Target, the AP complex subunit sigma from Entamoeba: MIKAFIIINNMGKIRLVRFYNHMKEEEQQKVVRDLYALLCKRTGKSCNIISVPQSIWGEKGITAVSRTYATLSFICVFDDNENELFIHSLIQNIVEVLDKCFENVCELDLVFHSDRVHYVLNEFIQAGLILNNDIDSIIRVLTEQAQLEKTDTPAIKQTAINV

Starting design, a minibinder of 92 residues: GPGELYKKYAKEIQIIAAEAYEALKAPYKRLGLLFPFDSKEDLKNFFLEFNESFYQKHVVNEKAGNFKAAKMYFKKMIETVIYALKVIRESQ

The two are predicted to dock like this:
Amino acid sequence: MIKAFIIINNMGKIRLVRFYNHMKEEEQQKVVRDLYALLCKRTGKSCNIISVPQSIWGEKGITAVSRTYATLSFICVFDDNENELFIHSLIQNIVEVLDKCFENVCELDLVFHSDRVHYVLNEFIQAGLILNNDIDSIIRVLTEQAQLEKTDTPAIKQTAINV
Amino acid sequence: GPGELYKKYAKEIQIIAAEAYEALKAPYKRLGLLFPFDSKEDLKNFFLEFNESFYQKHVVNEKAGNFKAAKMYFKKMIETVIYALKVIRESQ
Repeated sequence: MIKAFIIINNMGKIRLVRFYNHMKEEEQQKVVRDLYALLCKRTGKSCNIISVPQSIWGEKGITAVSRTYATLSFICVFDDNENELFIHSLIQNIVEVLDKCFENVCELDLVFHSDRVHYVLNEFIQAGLILNNDIDSIIRVLTEQAQLEKTDTPAIKQTAINV
Repeated sequence: GPGELYKKYAKEIQIIAAEAYEALKAPYKRLGLLFPFDSKEDLKNFFLEFNESFYQKHVVNEKAGNFKAAKMYFKKMIETVIYALKVIRESQ
């Protein structure tokens, strides 16, 4: 299962965090800081795969995959039921969808459109399960949802499945 | 002109950033999501940095004849203030 999805900038500032377990904000912040520190120690690679210590995550068999695109690092944390190479491609697909949604996605888009970013994540991953990794299908759904927002009350702002 | 609007929006950001911070933070708290900014000052500096970055990219691309890119960066600069004001309005 997917345990978390994290977007962090090149200064170590969190831009988006999604935990698929029940964890308080203070615990989330500590875990993310500790994980970022581990990933930073592995200098010289644009893509990193690490085993996450039990002391950080509280359980065994946890892996993190990190991919960096310009100033943003995308980190997916998962258990041993997931394939590392598939998670690597999942991150790429999520970034491609975000880039299409925002025309050269940047940190500002993550701040003002966090509801839409979370909605994109929900099309790929729900409750830690990978639902869909088909970019064209997801773009069609997102395009249709955007059209409904222009004509109706914004349903995306009240996403019942977001947490 | 674009330079005049940039200066106006830089001043507007300083006025509205504290209110925008509270408006942006509220949904994160309700949903139990981690808010990515440590303070009102952190958010203000973020907005000012991106507003200036987009303006400078607009100027560079306009001078180089890259008019499609120049228009895109100018739009992104304007969106910083427009969306901040929208979020504040909707939180009331």

The site on the target combines two stretches of the chain. One supplies the strand residues Lys13, Ile14, Arg15 and Val17 and the helical residues Glu25, Gln28 and Gln29. The other runs through helix and loop from Phe102 to His118, with nonpolar Leu108, Val111 and Phe112 among acidic Glu103, Glu107, Asp109 and Asp115.

All structures here are computed, and so is each verdict on whether an edit strengthens binding, weakens it or leaves it alone; nothing is measured. Each mutant is made from the working design, meaning the best so far, and compared with it. At the outset this is the starting design, which cannot be placed on the target with confidence.

With p.Asp42Glu, in helix 2 of the binder, predicted affinity stays about the same. The edit keeps the negative charge and lengthens the side chain by one methylene group. Neither version has a reliable position on the target, so there are no contacts to interpret, and the starting design stays in place.

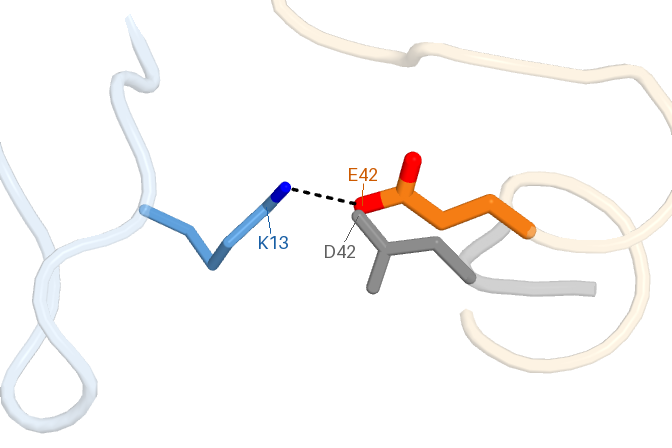
The p.Asp42Glu edit is shown with target Lys13, with the old side chain in gray, the new one in orange and the target in blue. Here and below, any dashes link polar atoms that lie close in one sampled model; the text follows the consensus of the predictions, so the two can differ.

The edit p.Phe37Trp, in the binder loop between helices 1 and 2, is predicted to weaken binding. Tryptophan is bulkier than phenylalanine and adds a polar NH to the ring system. The placement of the binder is uncertain both before and after, so the loss cannot be traced to a contact. Phe37 is retained.

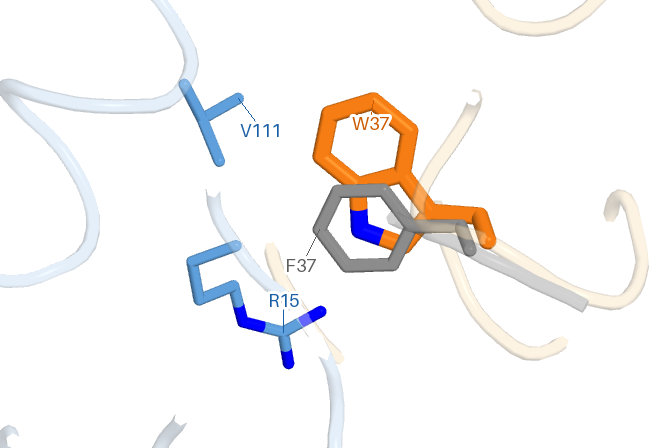
The p.Phe37Trp edit is shown with target Arg15 and Val111.

In binder helix 1, p.Pro27Lys increases predicted affinity, and this mutant becomes the working design. Where the proline version has no dependable placement, the binder now takes up a defined position, with Lys27 hydrogen bonded to the backbone of target Phe112. Proline lacks the amide hydrogen that a regular helix needs, and its side chain cannot donate a hydrogen bond. Lysine may therefore help both by steadying helix 1 and by reaching the target, although this mutant does not separate the two effects.

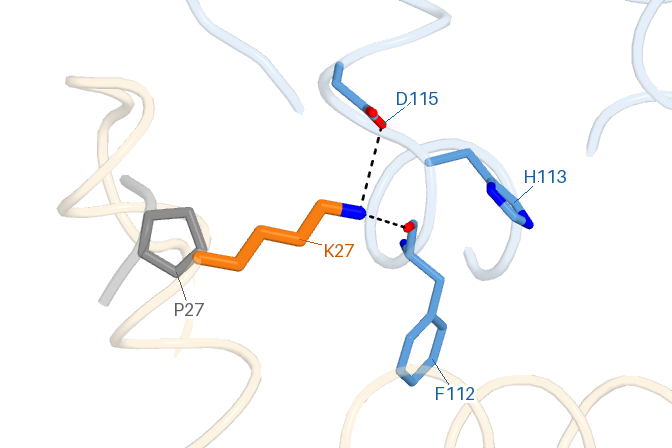
The p.Pro27Lys edit is shown with target Phe112, His113 and Asp115.

Earlier in the same helix, p.Tyr9Phe leaves predicted affinity essentially unchanged. Binder residue 9 makes no consistent contact with the target, with or without its hydroxyl. Elsewhere, binder Phe54 loses its contact with target Leu108 at no evident cost. The edit is not carried forward.

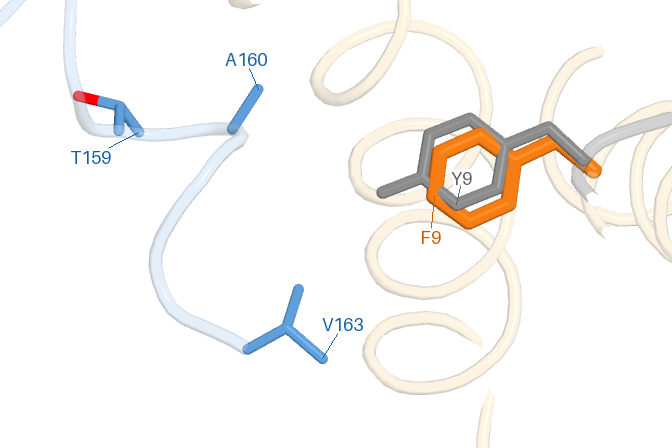
The p.Tyr9Phe edit is shown with target Thr159, Ala160 and Val163.

When p.Asp42Glu is made on the design carrying Lys27, predicted affinity rises, and the edit is kept. Binder Asp42 only grazes target Lys13, whereas Glu42 forms a salt bridge with it. The extra methylene probably brings the carboxylate within range of the lysine's amino group. The same edit makes no appreciable difference in the starting design, which suggests that added reach pays only once the binder is settled against the target.

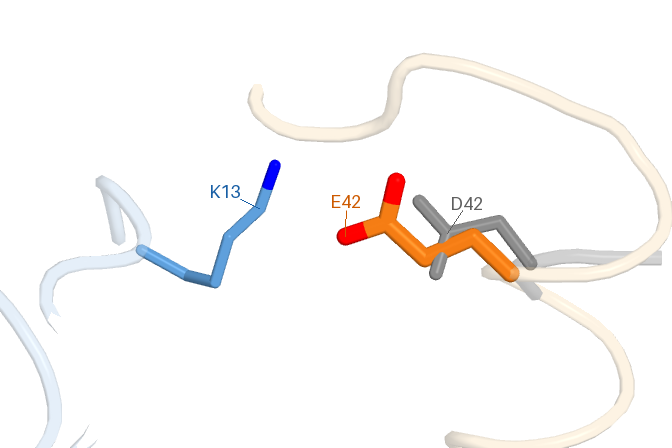
The p.Asp42Glu edit is shown beside target Lys13.

Further along binder helix 2, p.Phe54Tyr is predicted to be harmful. Both rings rest against target Cys106 and Leu108, and the mutant even adds a contact between binder Phe50 and target Cys106, so the contacts do not explain the loss. One possibility is that the new hydroxyl is partly shielded from water without finding a hydrogen bond partner. The working design keeps Phe54.

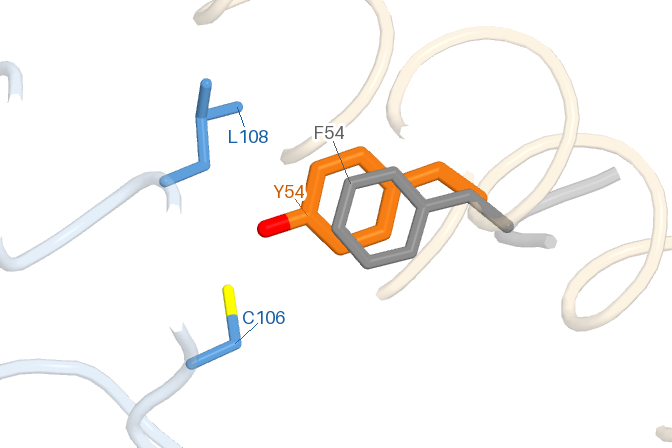
The p.Phe54Tyr edit is shown with target Cys106 and Leu108.

With p.Asp38Leu, in the binder loop, predicted affinity falls. Asp38 forms a salt bridge with target Lys13, while the uncharged leucine merely brushes target Gln29. The bridge from binder Glu42 to Lys13 disappears too, so the target lysine loses both acidic partners. Nearby packing also shifts: binder Leu33 trades target His118 for Arg18, binder Leu34 leaves target Ile14, and binder Lys27 and Leu31 pick up target Asp115 and Ser114, respectively. These new contacts apparently fail to make up for the lost charge pairing and the disturbed loop, and the edit is dropped.

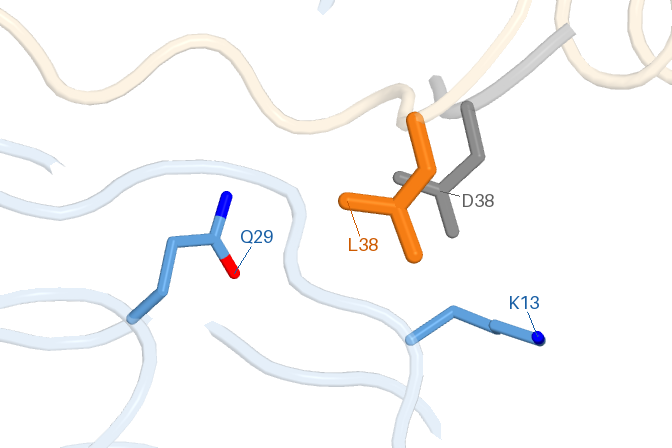
The p.Asp38Leu edit is shown with target Lys13 and Gln29.

The edit p.Ile15Val, in binder helix 1, is predicted to be harmless but brings no gain. It shortens a branched nonpolar side chain by one carbon at a position where neither residue has a lasting contact with the target. The working design stays as it is.

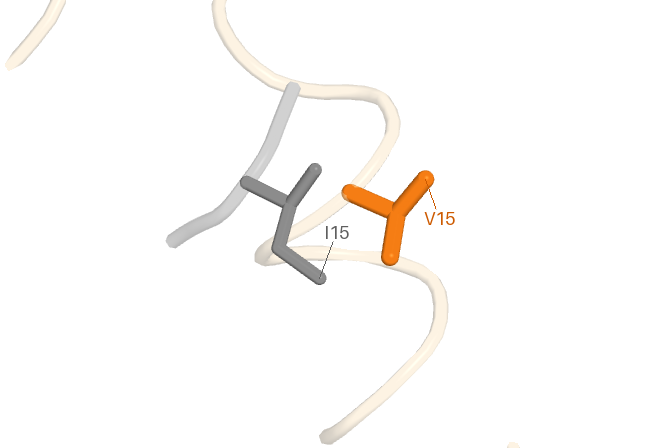
The p.Ile15Val edit is shown, with no target residue near enough to be drawn.

Back in the binder loop, p.Leu34Lys causes a large decrease in predicted affinity. Leu34 nestles against target Ile14, Val17, Glu25 and Gln29. Lysine still touches Gln29 and forms a salt bridge with Glu25, but it gives up the two nonpolar partners, Ile14 and Val17. Binder Leu33 and Phe37 gain contacts with target Ser114 and Arg15, respectively, without rescuing the mutant. The likely lesson is that covering this hydrophobic patch is worth much more than pairing with a charge beside it, since charged groups must shed water to meet. Leu34 stays.

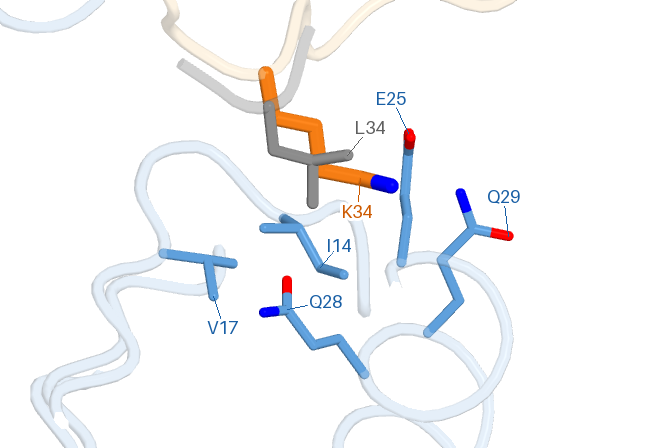
The p.Leu34Lys edit is shown with target Ile14, Val17, Glu25, Gln28 and Gln29.

In binder helix 1, p.Tyr28Thr is predicted to weaken binding sharply. Tyr28 hydrogen bonds to the backbone of target Val111 and to target Ser114, and it also lies against that serine. Threonine has a hydroxyl too, but it makes neither bond and keeps only a marginal contact with Ser114. It is presumably too short to deliver the hydroxyl to where the tyrosine ring holds it. New packing of binder Lys27 against target Asp115, and of binder Phe46 against target Phe112, does not offset the loss, and Tyr28 is retained.

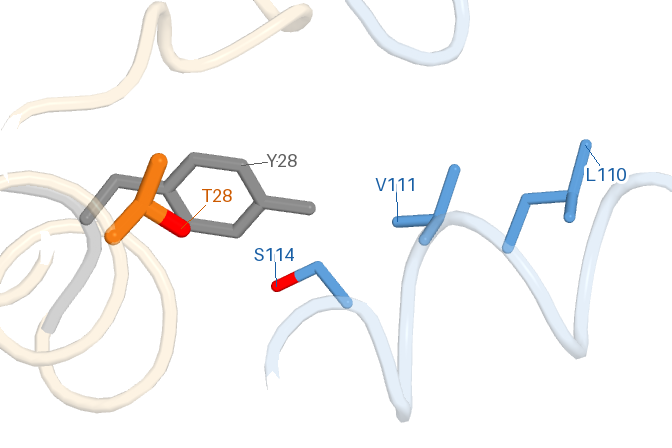
The p.Tyr28Thr edit is shown with target Leu110, Val111 and Ser114.

With p.Asp38Glu, in the binder loop, predicted affinity holds about level. Glutamate loses the salt bridge that Asp38 makes with target Lys13 and finds no regular partner, while binder Val87 gains a contact with target Phe112. The bridge from position 38 thus looks dispensable in itself. Unlike leucine, glutamate keeps the negative charge and leaves the bridge from binder Glu42 intact, which may be why it is tolerated. Asp38 remains in the working design.

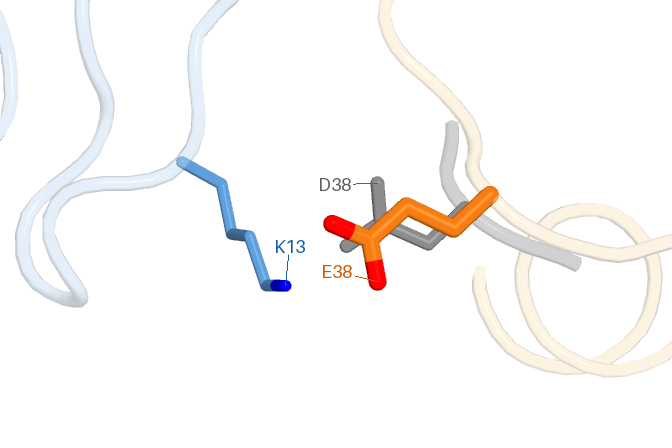
The p.Asp38Glu edit is shown with target Lys13.

The edit p.Phe50Gln, in binder helix 2, gives a large rise in predicted affinity and is carried forward. Phe50 sits against target Glu107 and Leu108, whereas glutamine only skims them, so the direct contacts alone do not account for the gain. Elsewhere, binder Phe37 now meets target Arg15, and binder Lys76 meets target Cys106. The bulky ring may have hindered the fit of neighbouring parts of the binder, and a flexible polar amide may be a better neighbour for the charged Glu107.

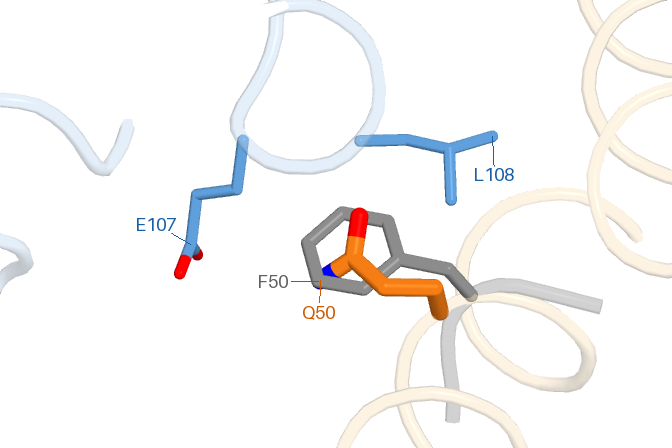
The p.Phe50Gln edit is shown with target Glu107 and Leu108.

One turn away in the same helix, p.Phe47Leu is predicted to strengthen binding, and it joins the working design. Both side chains contact target Phe112. With leucine, binder Lys27 gains a salt bridge to target Asp115 and binder Tyr83 reaches target Leu108, while the contact between binder Phe37 and target Arg15 is lost. A plausible reading is that the smaller residue preserves the hydrophobic contact while letting helices 1 and 3 settle more closely around Phe112.

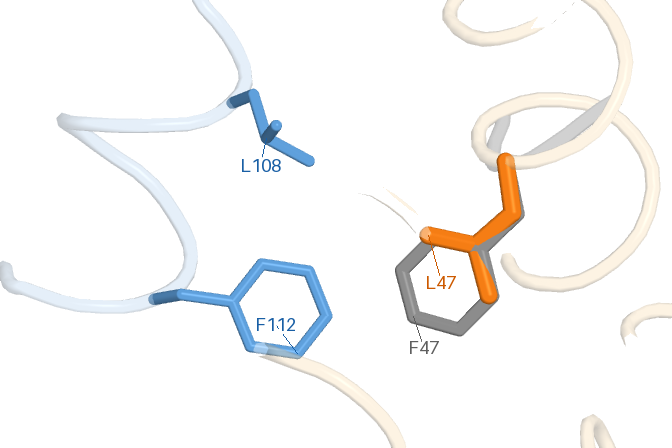
The p.Phe47Leu edit is shown with target Leu108 and Phe112.

In binder helix 3, p.Lys68Ile has no clear effect on predicted affinity. Exchanging a charged side chain for a branched nonpolar one is a substantial chemical change, but neither residue engages the target consistently, which probably explains the indifference. The edit is not kept.

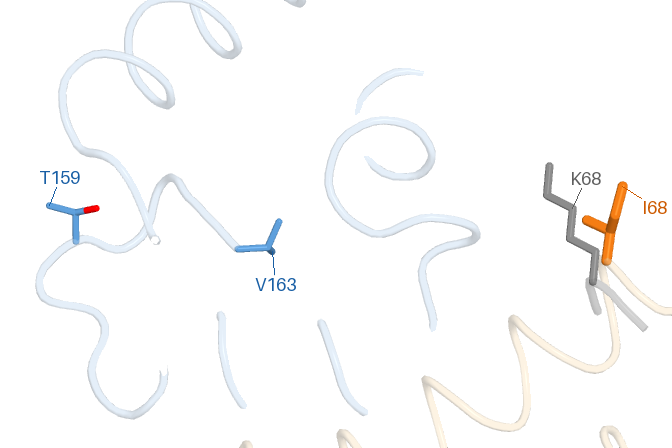
The p.Lys68Ile edit is shown with target Thr159 and Val163.

With p.Ala84Pro, also in helix 3, predicted affinity is about the same. Proline touches target Phe112 just as alanine does, and binder Tyr83 gains a hydrogen bond to target Asp109. Proline usually strains a helix, so the preserved packing and the new bond may be balancing a backbone penalty. The working design keeps Ala84.

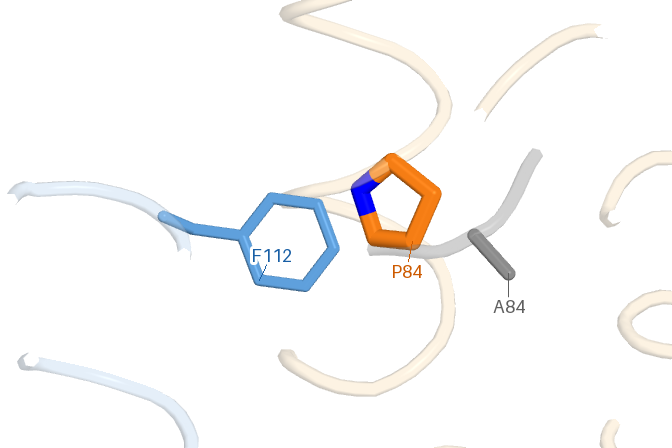
The p.Ala84Pro edit is shown with target Phe112.

The edit p.Thr80Ser, in the same helix, is predicted to be neutral. Binder Thr80 leans on target Leu108, and serine, lacking the methyl group, hardly reaches it. Binder Phe54 also loses touch with Leu108, while binder Tyr83 gains a hydrogen bond to target Asp109. Either these changes roughly cancel or the lost packing contributes little. Thr80 is retained.

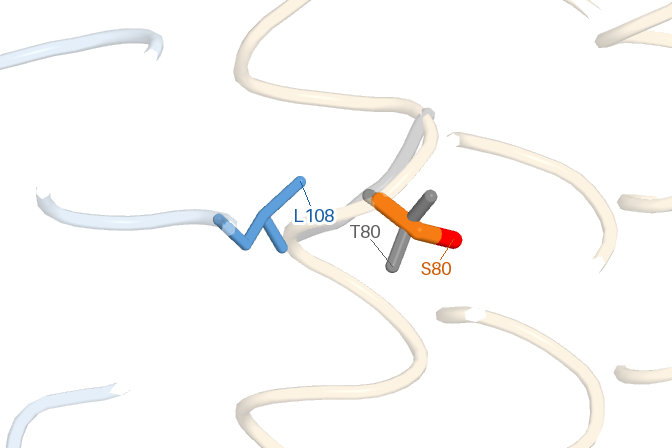
The p.Thr80Ser edit is shown with target Leu108.

The best design of the series carries p.Pro27Lys, p.Asp42Glu, p.Phe47Leu and p.Phe50Gln. Its predicted affinity is far above that of the starting design, and its interface is modelled with confidence.

Its sequence is: GPGELYKKYAKEIQIIAAEAYEALKAKYKRLGLLFPFDSKEELKNFLLEQNESFYQKHVVNEKAGNFKAAKMYFKKMIETVIYALKVIRESQ

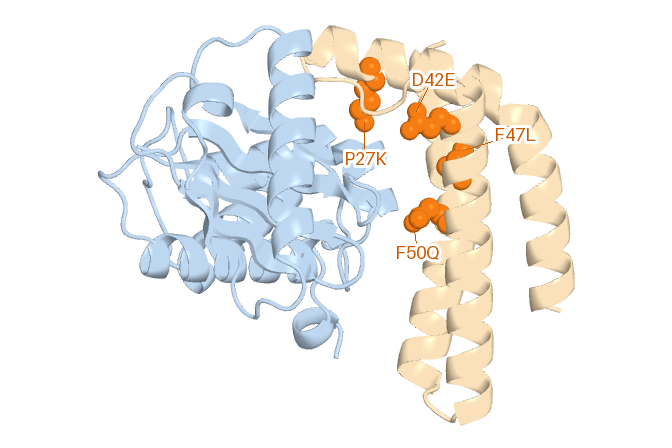
The whole final complex is shown with the target in pale blue, the binder in pale orange and the side chains that differ from the start as orange spheres.

The predictions favor a binder that surrounds target Phe112 and Leu108 with nonpolar side chains. Binder Leu24, Leu47, Tyr83, Ala84 and Val87 gather around Phe112, while binder Phe46, Phe54, Thr80 and Tyr83 cover Leu108. Larger side chains are not necessarily better here: leucine is preferred to phenylalanine at binder position 47, glutamine is strongly preferred to phenylalanine at 50, and phenylalanine is preferred to tyrosine at 54. In the binder loop, position 34 calls for a hydrophobic residue such as leucine against target Ile14 and Val17.

Around this core, the predictions favor polar side chains long enough to reach their partners. These are binder Tyr28 for the target's Val111 backbone and Ser114, binder Lys27 for the target's Phe112 backbone and Asp115, and binder Glu42 for target Lys13, with either acidic residue at binder position 38. Binder Lys75 and Lys76 also pair with target Glu103 and Asp109, respectively, though no mutant tests them.

The changes most harmful to predicted binding are lysine at binder position 34 and the short threonine at 28. Proline at 27, leucine at 38 and, on the evidence of an uncertainly placed binder, tryptophan at 37 are also best avoided. The edits at binder positions 9, 15 and 68, which have no stable contact with the target, offer no predicted gain.